Substitutions in an antibody Fv modelled against an Acinetobacter baumannii lysozyme inhibitor

The target was an LprI family lysozyme inhibitor from Acinetobacter baumannii, possibly a single domain of it.

Target sequence: MGIVSQNIDSPTNPVRFKLKEAQRAWIQYKEKDCQFQSSPVLKGSLYPFVHNACLVEKTENRIKELQDMQECRSGNEPGCL

Starting Fv, numbered sequentially along each chain: VH: EVQLQQSGPELVKPGASVKISCKTSGYTTTNYLMYWVKQSLGKSLEWIGGNFPGLGEITYKQFFKGKATLTVDKSSSTAYMELRSLTSEDSAVYYCARLDFPGGLLRFFWGQGTSVTVSS VL: DIVMTQSQKFMSTSVGDRVSVTCKSSQNISDELAWYQQKPGQSPKALIYSASIRYSGVPDHFTGSGSGTDFTLTISNVQSADLAEYFCQQYYDIALTFGGGTKLEIK

Backbone model:
């Protein structure tokens, strides 16, 4: 029966799957955006430096976002979404 | 608005060392190149070296290896260049400059320059 | 290192004239070149990047052109405020080398 009319999904299954999908989209975004950000130096030796620095910065920001999410879910902070 | 503020003029004796600071105010990002330039009186601009703080990568013009040391303190947004074993040929104005890549553009920012005078 | 050559060290002109400052690279650098203006006692100011794109606030009488190895900064309708030294800089290679400069003198 495909209808679970009480809408009880496993909390770990739908949240974990949605997070995995968000990470896949984020990986594509960081790759494309960093190619865009480094386009002014595309043809020279600065490109790998600018491109890699962009990836590092985005990854560090994403880690911070995930850490904030983990703290919110494990803490009692009001206003967490 | 990004601004680079350099430390004040230096008058030093031959053989001494000097450390020039360059503080960035305004937007912060780790995706930038900080570089240093020497301008002797009546001469062109000479690239000394550059630092990519987000990668920890440092490059020097071969002539300046052993003469200059570039560092960055990310917590204070301050870059440094130390010049050692100074001679009269090191007397110049030294600039820090920054190359940023906001929104797929290219932005150049320059400090006001630091005069270094080496005399006995 | 990529050598940037500005063959004219000095150029003398009059208000209203058109002048061209040239810059040649020792190798193909595509369009990865900037032009700077430096007035006496001041730090350099970037005018143009990507060989031809003016920065916001730069007067439209400054025009950059060229690609590959030969580049030109054209100053049309020269103003007295254009008294300065002009430099090219390549950013094709991480060793960000400069041209020798061209001092523009206004008669």
């Amino acid at each position: 029966m495909g209808i679970v009319s009480q809408n009880i999904d496993s909390p770990t299954n739908p949240v974990r799957f949605k997070l995995k999908e968000a990470q896949r989209a984020w990986i594509q975004y960081k790759e494309k955006d960093c190619q865009f950000q480094s386009s002014p130096v595309l043809k020279g030796s600065l490109y790998p430096f600018v491109h890699n620095a962009c990836l590092v910065e985005k990854t560090e920001n994403r880690i911070k976002e995930l850490q904030d999410m983990q703290e919110c879910r494990s803490g009692n902070e009001p206003g967490c979404l | 608005e990004v601004q680079l503020q350099q430390s004040g003029p230096e008058l030093v004796k031959p053989g001494a060392s000097v450390k020039i600071s360059c503080k960035t105010s305004g937007y912060t990002t780790t995706n930038y190149l900080m570089y240093w330039v020497k301008q002797s009186l009546g001469k062109s601009l000479e690239w000394i070296g550059g630092n990519f703080p987000g990668l920890g990568e440092i490059t020097y013009k071969q002539f300046f290896k052993g003469k200059a040391t570039l560092t960055v303190d990310k917590s204070s947004s301050t870059a440094y260049m130390e010049l050692r074993s100074l001679t009269s040929e090191d007397s110049a104005v030294y600039y820090c400059a920054r190359l940023d890549f906001p929104g797929g553009l290219l932005r150049f920012f320059w400090g006001q320059g630091t005069s270094v005078t080496v005399s006995s | 290192d990529i050598v940037m050559t500005q063959s004219q060290k000095f150029m003398s002109t009059s208000v209203g004239d058109r002048v061209s400052v040239t810059c040649k690279s020792s190798q193909n650098i595509s369009d990865e070149l900037a032009w700077y203006q430096q007035k006496p006692g001041q730090s350099p100011k970037a005018l143009i990047y990507s060989a031809s794109i003016r920065y916001s606030g730069v007067p439209d009488h400054f025009t950059g052109s060229g690609s590959g190895t030969d580049f030109t900064l054209t100053i049309s309708n020269v103003q007295s405020a254009d008294l300065a030294e002009y430099f090219c800089q390549q950013y094709y290679d991480i060793a960000l080398t400069f041209g020798g400069g061209t001092k523009l003198e206004i008669k």

All structures and outcomes below were computed predictions, and none was measured in a laboratory.

Step 1 combined VH Gly54Lys, VH Gly104Ala and VL Leu96Phe, and the predicted outcome for target engagement was an improvement on the starting design. In CDR-H2, where glycine had only grazed target Val56, VH Lys54 lay along helical Ala53, Val56 and Glu57 and formed salt bridges with Glu57 and Glu60. Lysine suits such a surface, having a hydrocarbon stem and a positive tip. VH Ala104 in CDR-H3 settled against target Phe36 and Pro40, and VL Phe96 in CDR-L3 firmed up a marginal contact with target Leu46. Together these apparently outweighed the loss of hydrogen bonds from VH Thr29 and Thr30 to target Glu57. The variant became the current lead.

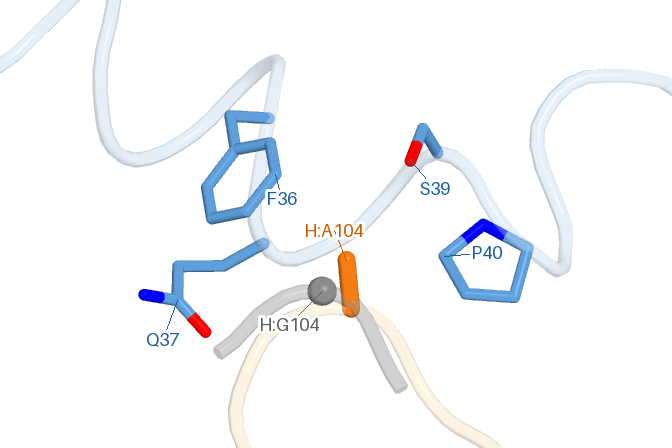
VH Gly104Ala near target Phe36, Gln37, Ser39 and Pro40, with the old side chain gray, the new one orange and target residues blue. In every panel, a dashed line is a polar contact in that particular model; the text goes by what most predictions agree on, which may be fewer bonds.

After VH Lys54Leu, VL Glu32Gln and VL Ile53Thr in step 2, the binder was predicted to hold the target about as tightly as the current lead, which was kept. VH Leu54 preserved the helix packing without the salt bridges, hinting that packing supplied part of this position's value. In CDR-L1, VL Gln32 traded contacts with target Val41, Lys43 and Gly44 for a hydrogen bond to the Pro40 backbone. VL position 53 made no consistent contact in either form.

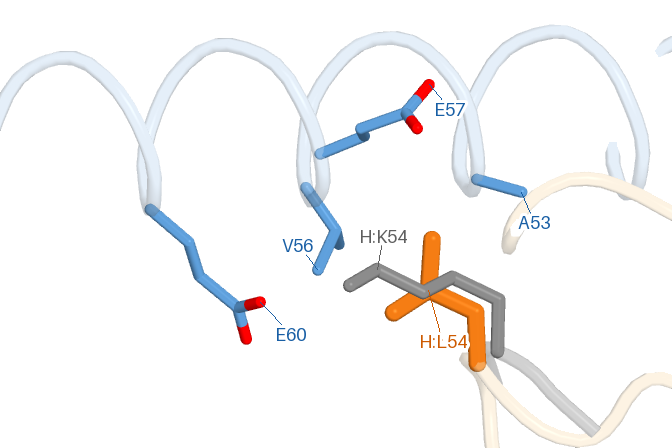
VH Lys54Leu beside target Ala53, Val56, Glu57 and Glu60.

In step 3, VH Leu105Phe was modelled as affinity-neutral and was not retained. Both side chains merely brushed target Pro40, so the ring found little new surface. A hydrogen bond from the VH Gly103 backbone to target Gln37 disappeared at no evident cost.

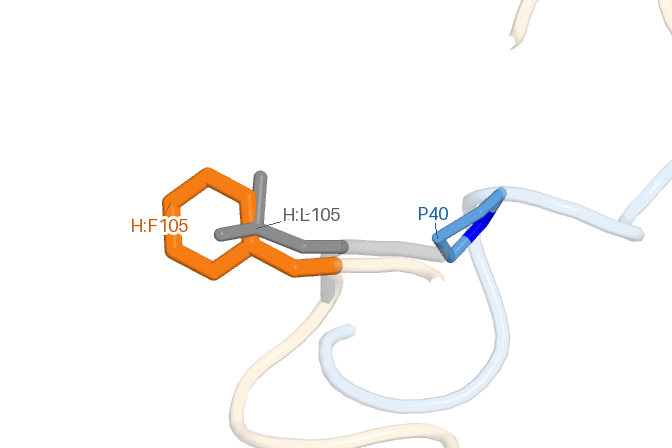
VH Leu105Phe next to target Pro40.

For VH Leu55Phe in step 4, binding was expected to be weaker than the current lead's. Both residues rested on target Phe49, Asn52 and Ala53, and the only bond lost was the one shed harmlessly in step 3. The contacts thus did not explain the decline, although a rigid ring may fit this helix face less well than leucine.

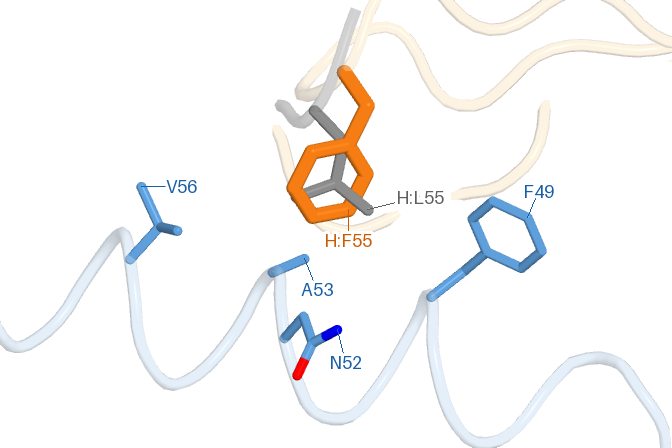
VH Leu55Phe with target Phe49, Asn52, Ala53 and Val56.

Step 5 introduced VH Thr30Lys, VH Phe101Tyr and VH Leu105Tyr, with a predicted loss in engagement. In CDR-H1, VH Lys30 replaced a faint contact with target Glu57 by a close approach to target Lys64, a plausible source of repulsion. VH Tyr101 stayed on target Val50, and VH Tyr105 remained at the edge of Pro40. VH Leu106 gained contact with target Val41, but VH Asn31 lost its hydrogen bond to the target Val50 backbone.

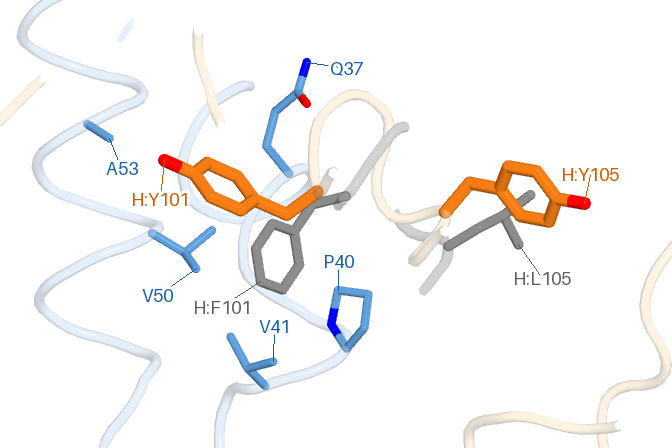
VH Phe101Tyr and Leu105Tyr near target Gln37, Pro40, Val41, Val50 and Ala53.

With VL Tyr91Ser, VL Ile94Gln and VL Phe96Tyr in step 6, the modelled hold on the target was far looser than the current lead's. No reliable binding pose emerged, so the new contacts were unknown. The original CDR-L3 residues had covered target Val41, Leu46 and Phe49, and making all three more polar probably removed much of that hydrophobic burial.

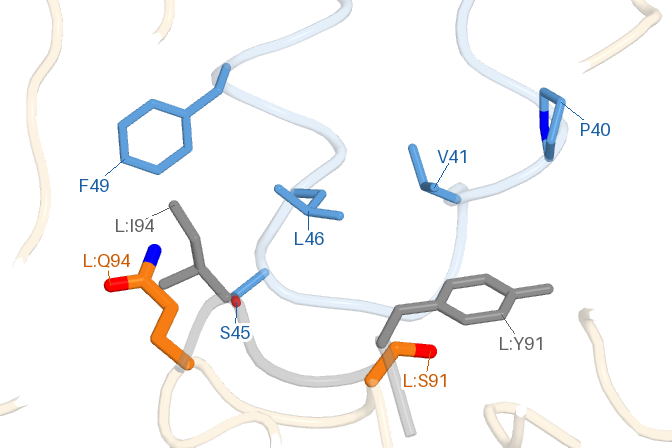
VL Ile94Gln and Tyr91Ser, overlaid on the earlier design's pose, with target Pro40, Val41, Ser45, Leu46 and Phe49.

The step 7 set of VH Lys54Arg, VH Phe101Glu and VL Tyr92Phe was predicted to reduce affinity. VH Arg54 reproduced lysine's packing and salt bridges, while VL Phe92 lost the hydroxyl's hydrogen bond to the target Lys43 backbone. VH Asn31 shifted from target Val50 to Ala53 and Glu57. VH Glu101 still touched target Val50, and a carboxylate against that nonpolar side chain was a likely liability, though it was not tested alone.

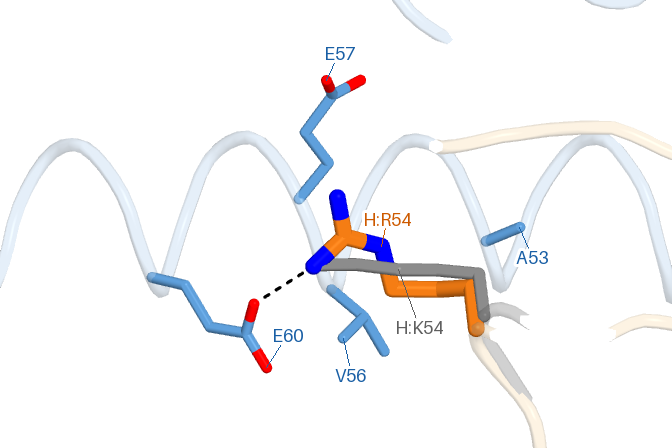
VH Lys54Arg facing target Ala53, Val56, Glu57 and Glu60.

For VH Lys54Tyr, VH Leu55Tyr and VH Thr59Ala in step 8, expected binding was weaker than the current lead's. VH Tyr54 made no lasting contact, forfeiting both packing and salt bridges. VH Tyr55 gained a hydrogen bond to target Asn52 but left Ala53, and VH position 59 stayed off the interface. Restored hydrogen bonds from VH Thr29 and Thr30 to target Glu57 evidently did not compensate.

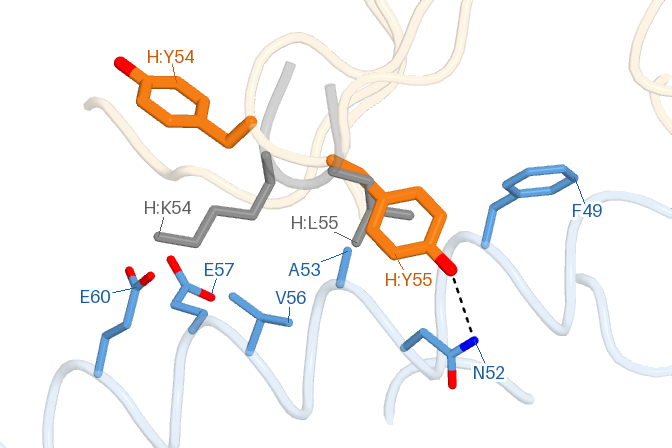
VH Leu55Tyr and Lys54Tyr along target Phe49, Asn52, Ala53, Val56, Glu57 and Glu60.

Step 9 made VH Phe52Trp, VL Tyr91Phe and VL Tyr92Ser, and the computed outcome was a loss. VH Trp52 still covered target Leu46, Phe49 and Val50, and VL Phe91 still met Val41. VL Ser92 kept the main-chain hydrogen bond with target Ser45 but gave up the packing on Lys43 and Gly44 and the bond to the Lys43 backbone. That missing ring was the most visible candidate for the decline.

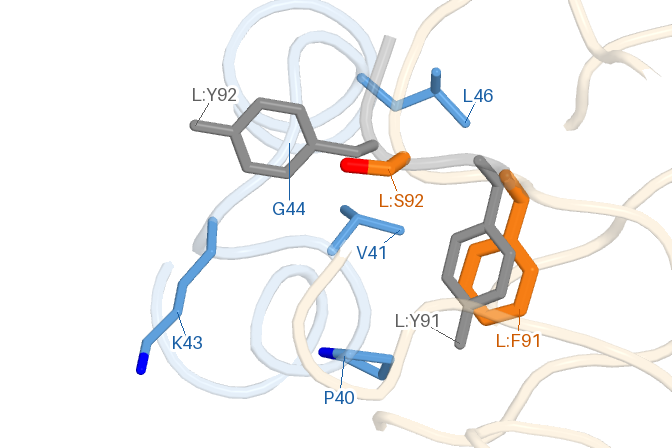
VL Tyr92Ser and Tyr91Phe near target Pro40, Val41, Lys43, Gly44 and Leu46.

After VH Thr30Tyr in step 10, the binder was predicted to grip the target more tightly than the current lead. Threonine had scarcely reached target Glu57, whereas the ring lay against both Cys54 and Glu57, and neighbouring VH Asn31 gained packing on target Val50. Wider coverage of the helix probably explained the gain, which came despite loss of the VH Gly103 bond to target Gln37. This variant became the current lead.

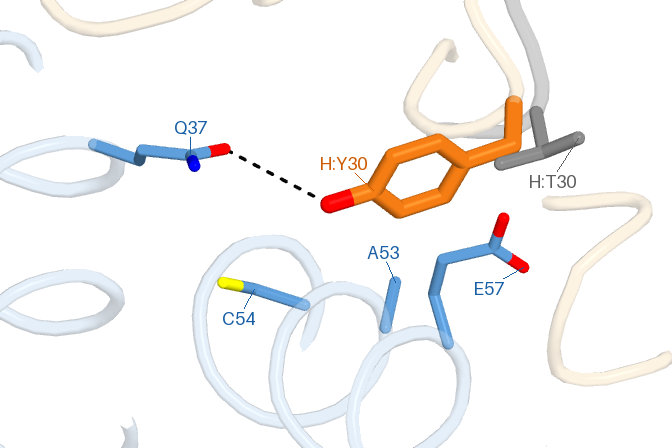
VH Thr30Tyr with target Gln37, Ala53, Cys54 and Glu57.

In step 11, VL Tyr92Phe alone was computed to be affinity-neutral, and tyrosine was kept. Phenylalanine lost the hydrogen bond to the target Lys43 backbone but preserved the packing on Lys43 and Gly44 and the main-chain bond with Ser45. The hydroxyl therefore appeared dispensable and an unlikely cause of the step 7 loss.

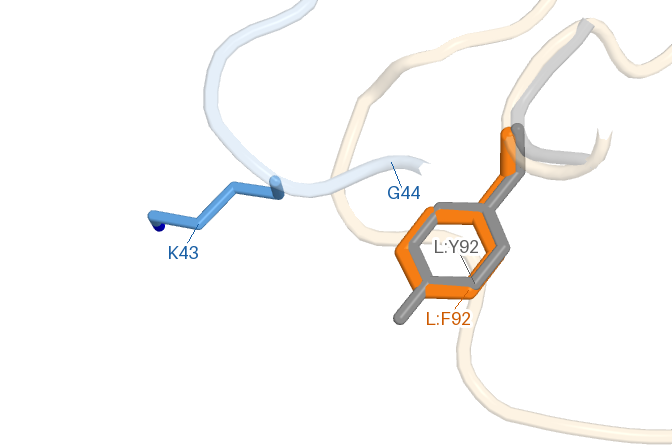
VL Tyr92Phe against target Lys43 and Gly44.

For VH Lys54Gln, VH Leu99Met and VH Ala104Ile in step 12, binding was expected to fall below the current lead's. VH Gln54 still lay on target Ala53 and Val56, but a hydrogen bond to Glu57 replaced the salt bridges. VH Met99 made fuller contact with target Leu46, while VH Ile104 kept Phe36 and lost Pro40. Since step 2 had tolerated an uncharged VH position 54, the branched isoleucine may have shared responsibility.

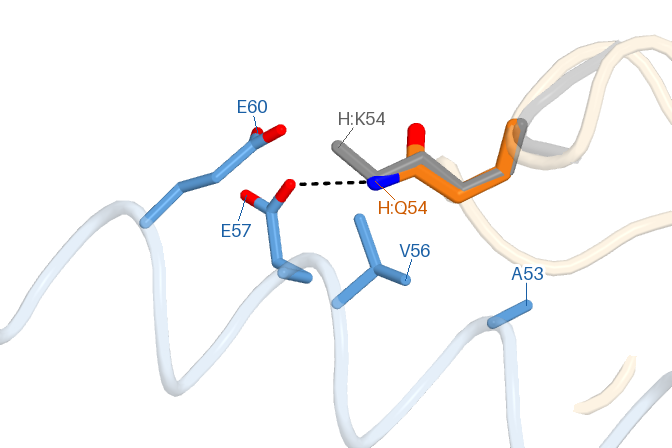
VH Lys54Gln beside target Ala53, Val56, Glu57 and Glu60.

Step 13 combined VH Gly103Gln, VH Arg107Glu and VL Glu32Tyr, and predicted engagement improved. Glutamate had touched target Val41 and bonded to the Lys43 and Gly44 backbone. VL Tyr32 spread across Val41, Lys43 and Gly44 and bonded to the Leu42 and Lys43 backbone, while VL Ser30 and Tyr91 lost their contacts with this loop. VH Gln103 only skimmed target Phe36 and Gln37, and VH position 107 had no stable contact before or after. The tyrosine was the likeliest contributor, but it was not isolated, and all three substitutions entered the current lead.

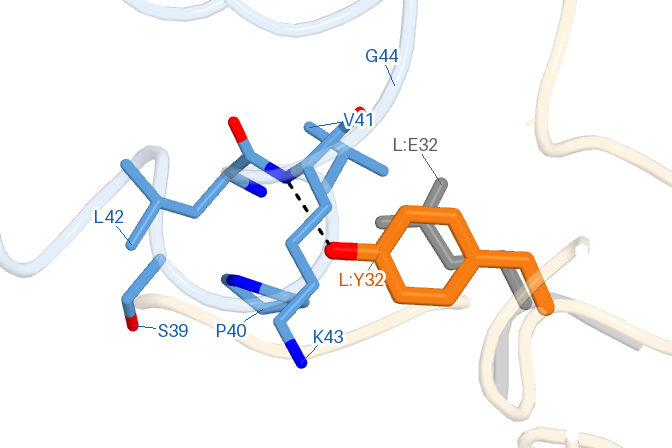
VL Glu32Tyr along the target stretch from Ser39 to Gly44.

After VH Tyr30Thr, VH Lys54Leu and VL Tyr32Gln in step 14, the predicted hold was far looser than the current lead's. VH Thr30 offered a hydrogen bond to target Glu57 in place of packing on Ala53, Cys54 and Glu57, and VH Leu54 again lacked the salt bridges. VL Gln32 engaged target Pro40 and Val41 but left Leu42 through Gly44. Small gains elsewhere did not compensate. Because VH Leu54 and VL Gln32 had been tolerated in step 2, removal of the two tyrosines probably drove much of the drop.

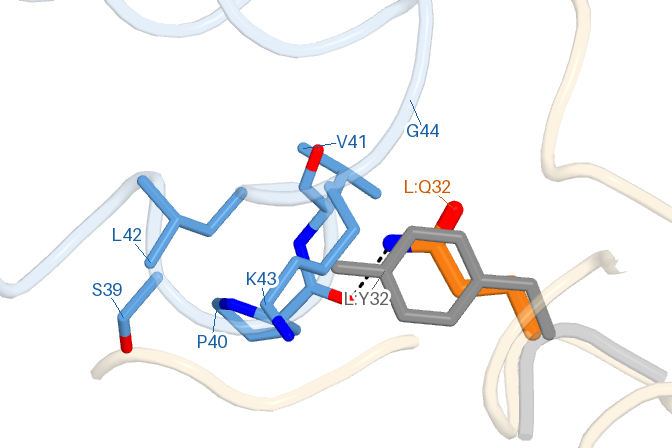
VL Tyr32Gln along the target stretch from Ser39 to Gly44.

In step 15, VH Leu33Tyr was predicted to be affinity-neutral and was not adopted. The CDR-H1 ring pressed against target Leu46, which leucine had hardly reached. However, VH Tyr30 lost contact with target Ala53 and VH Glu57 with target Phe49, possibly cancelling the benefit.

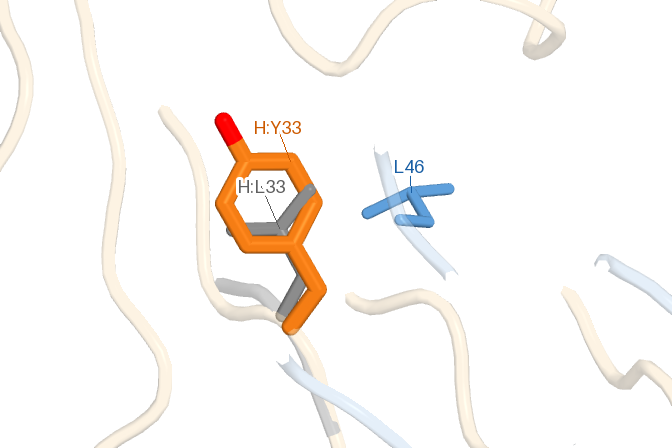
VH Leu33Tyr next to target Leu46.

The best design overall was the step 13 variant, which had a confidently modelled interface and far stronger predicted binding than the starting design. It carried VH Thr30Tyr, Gly54Lys, Gly103Gln, Gly104Ala and Arg107Glu, together with VL Glu32Tyr and Leu96Phe.

Final sequence: VH: EVQLQQSGPELVKPGASVKISCKTSGYTTYNYLMYWVKQSLGKSLEWIGGNFPKLGEITYKQFFKGKATLTVDKSSSTAYMELRSLTSEDSAVYYCARLDFPQALLEFFWGQGTSVTVSS VL: DIVMTQSQKFMSTSVGDRVSVTCKSSQNISDYLAWYQQKPGQSPKALIYSASIRYSGVPDHFTGSGSGTDFTLTISNVQSADLAEYFCQQYYDIAFTFGGGTKLEIK

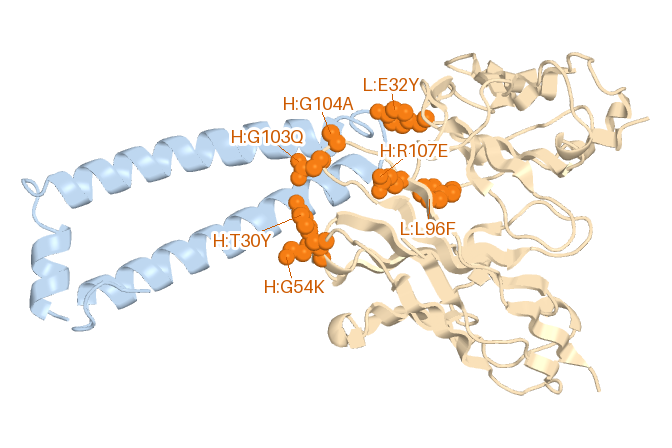
The final complex, with the target pale blue, the binder pale orange and side chains that differ from the start as orange spheres.

The predictions favored broad side-chain coverage of the target's Pro40 to Ser45 loop and the helix that follows it. On the helix, they favored tyrosine at VH 30, the only gain isolated by a single substitution, and lysine at VH 54 reaching target Glu57 and Glu60, although leucine there was once tolerated. Target Leu46, Phe49 and Val50 were met by nonpolar residues: VH Phe52, Leu55 and Phe101, and VL Ile94 and Phe96. On the loop, the favored arrangement had tyrosine at VL 32, either tyrosine or phenylalanine at VL 92, hydrogen bonds from VL 92 to 94 to target Ser45, and a small alanine at VH 104 beside target Phe36 and Pro40.

Extra bulk at VH 33 or 105 brought no predicted benefit, and phenylalanine at VH 55 was disfavored. Less certainly, since they came in combinations, the predictions argued against a positive charge at VH 30, an acid at VH 101, tyrosine at VH 54, isoleucine at VH 104, and polar replacements for the hydrophobic and aromatic residues of CDR-L3.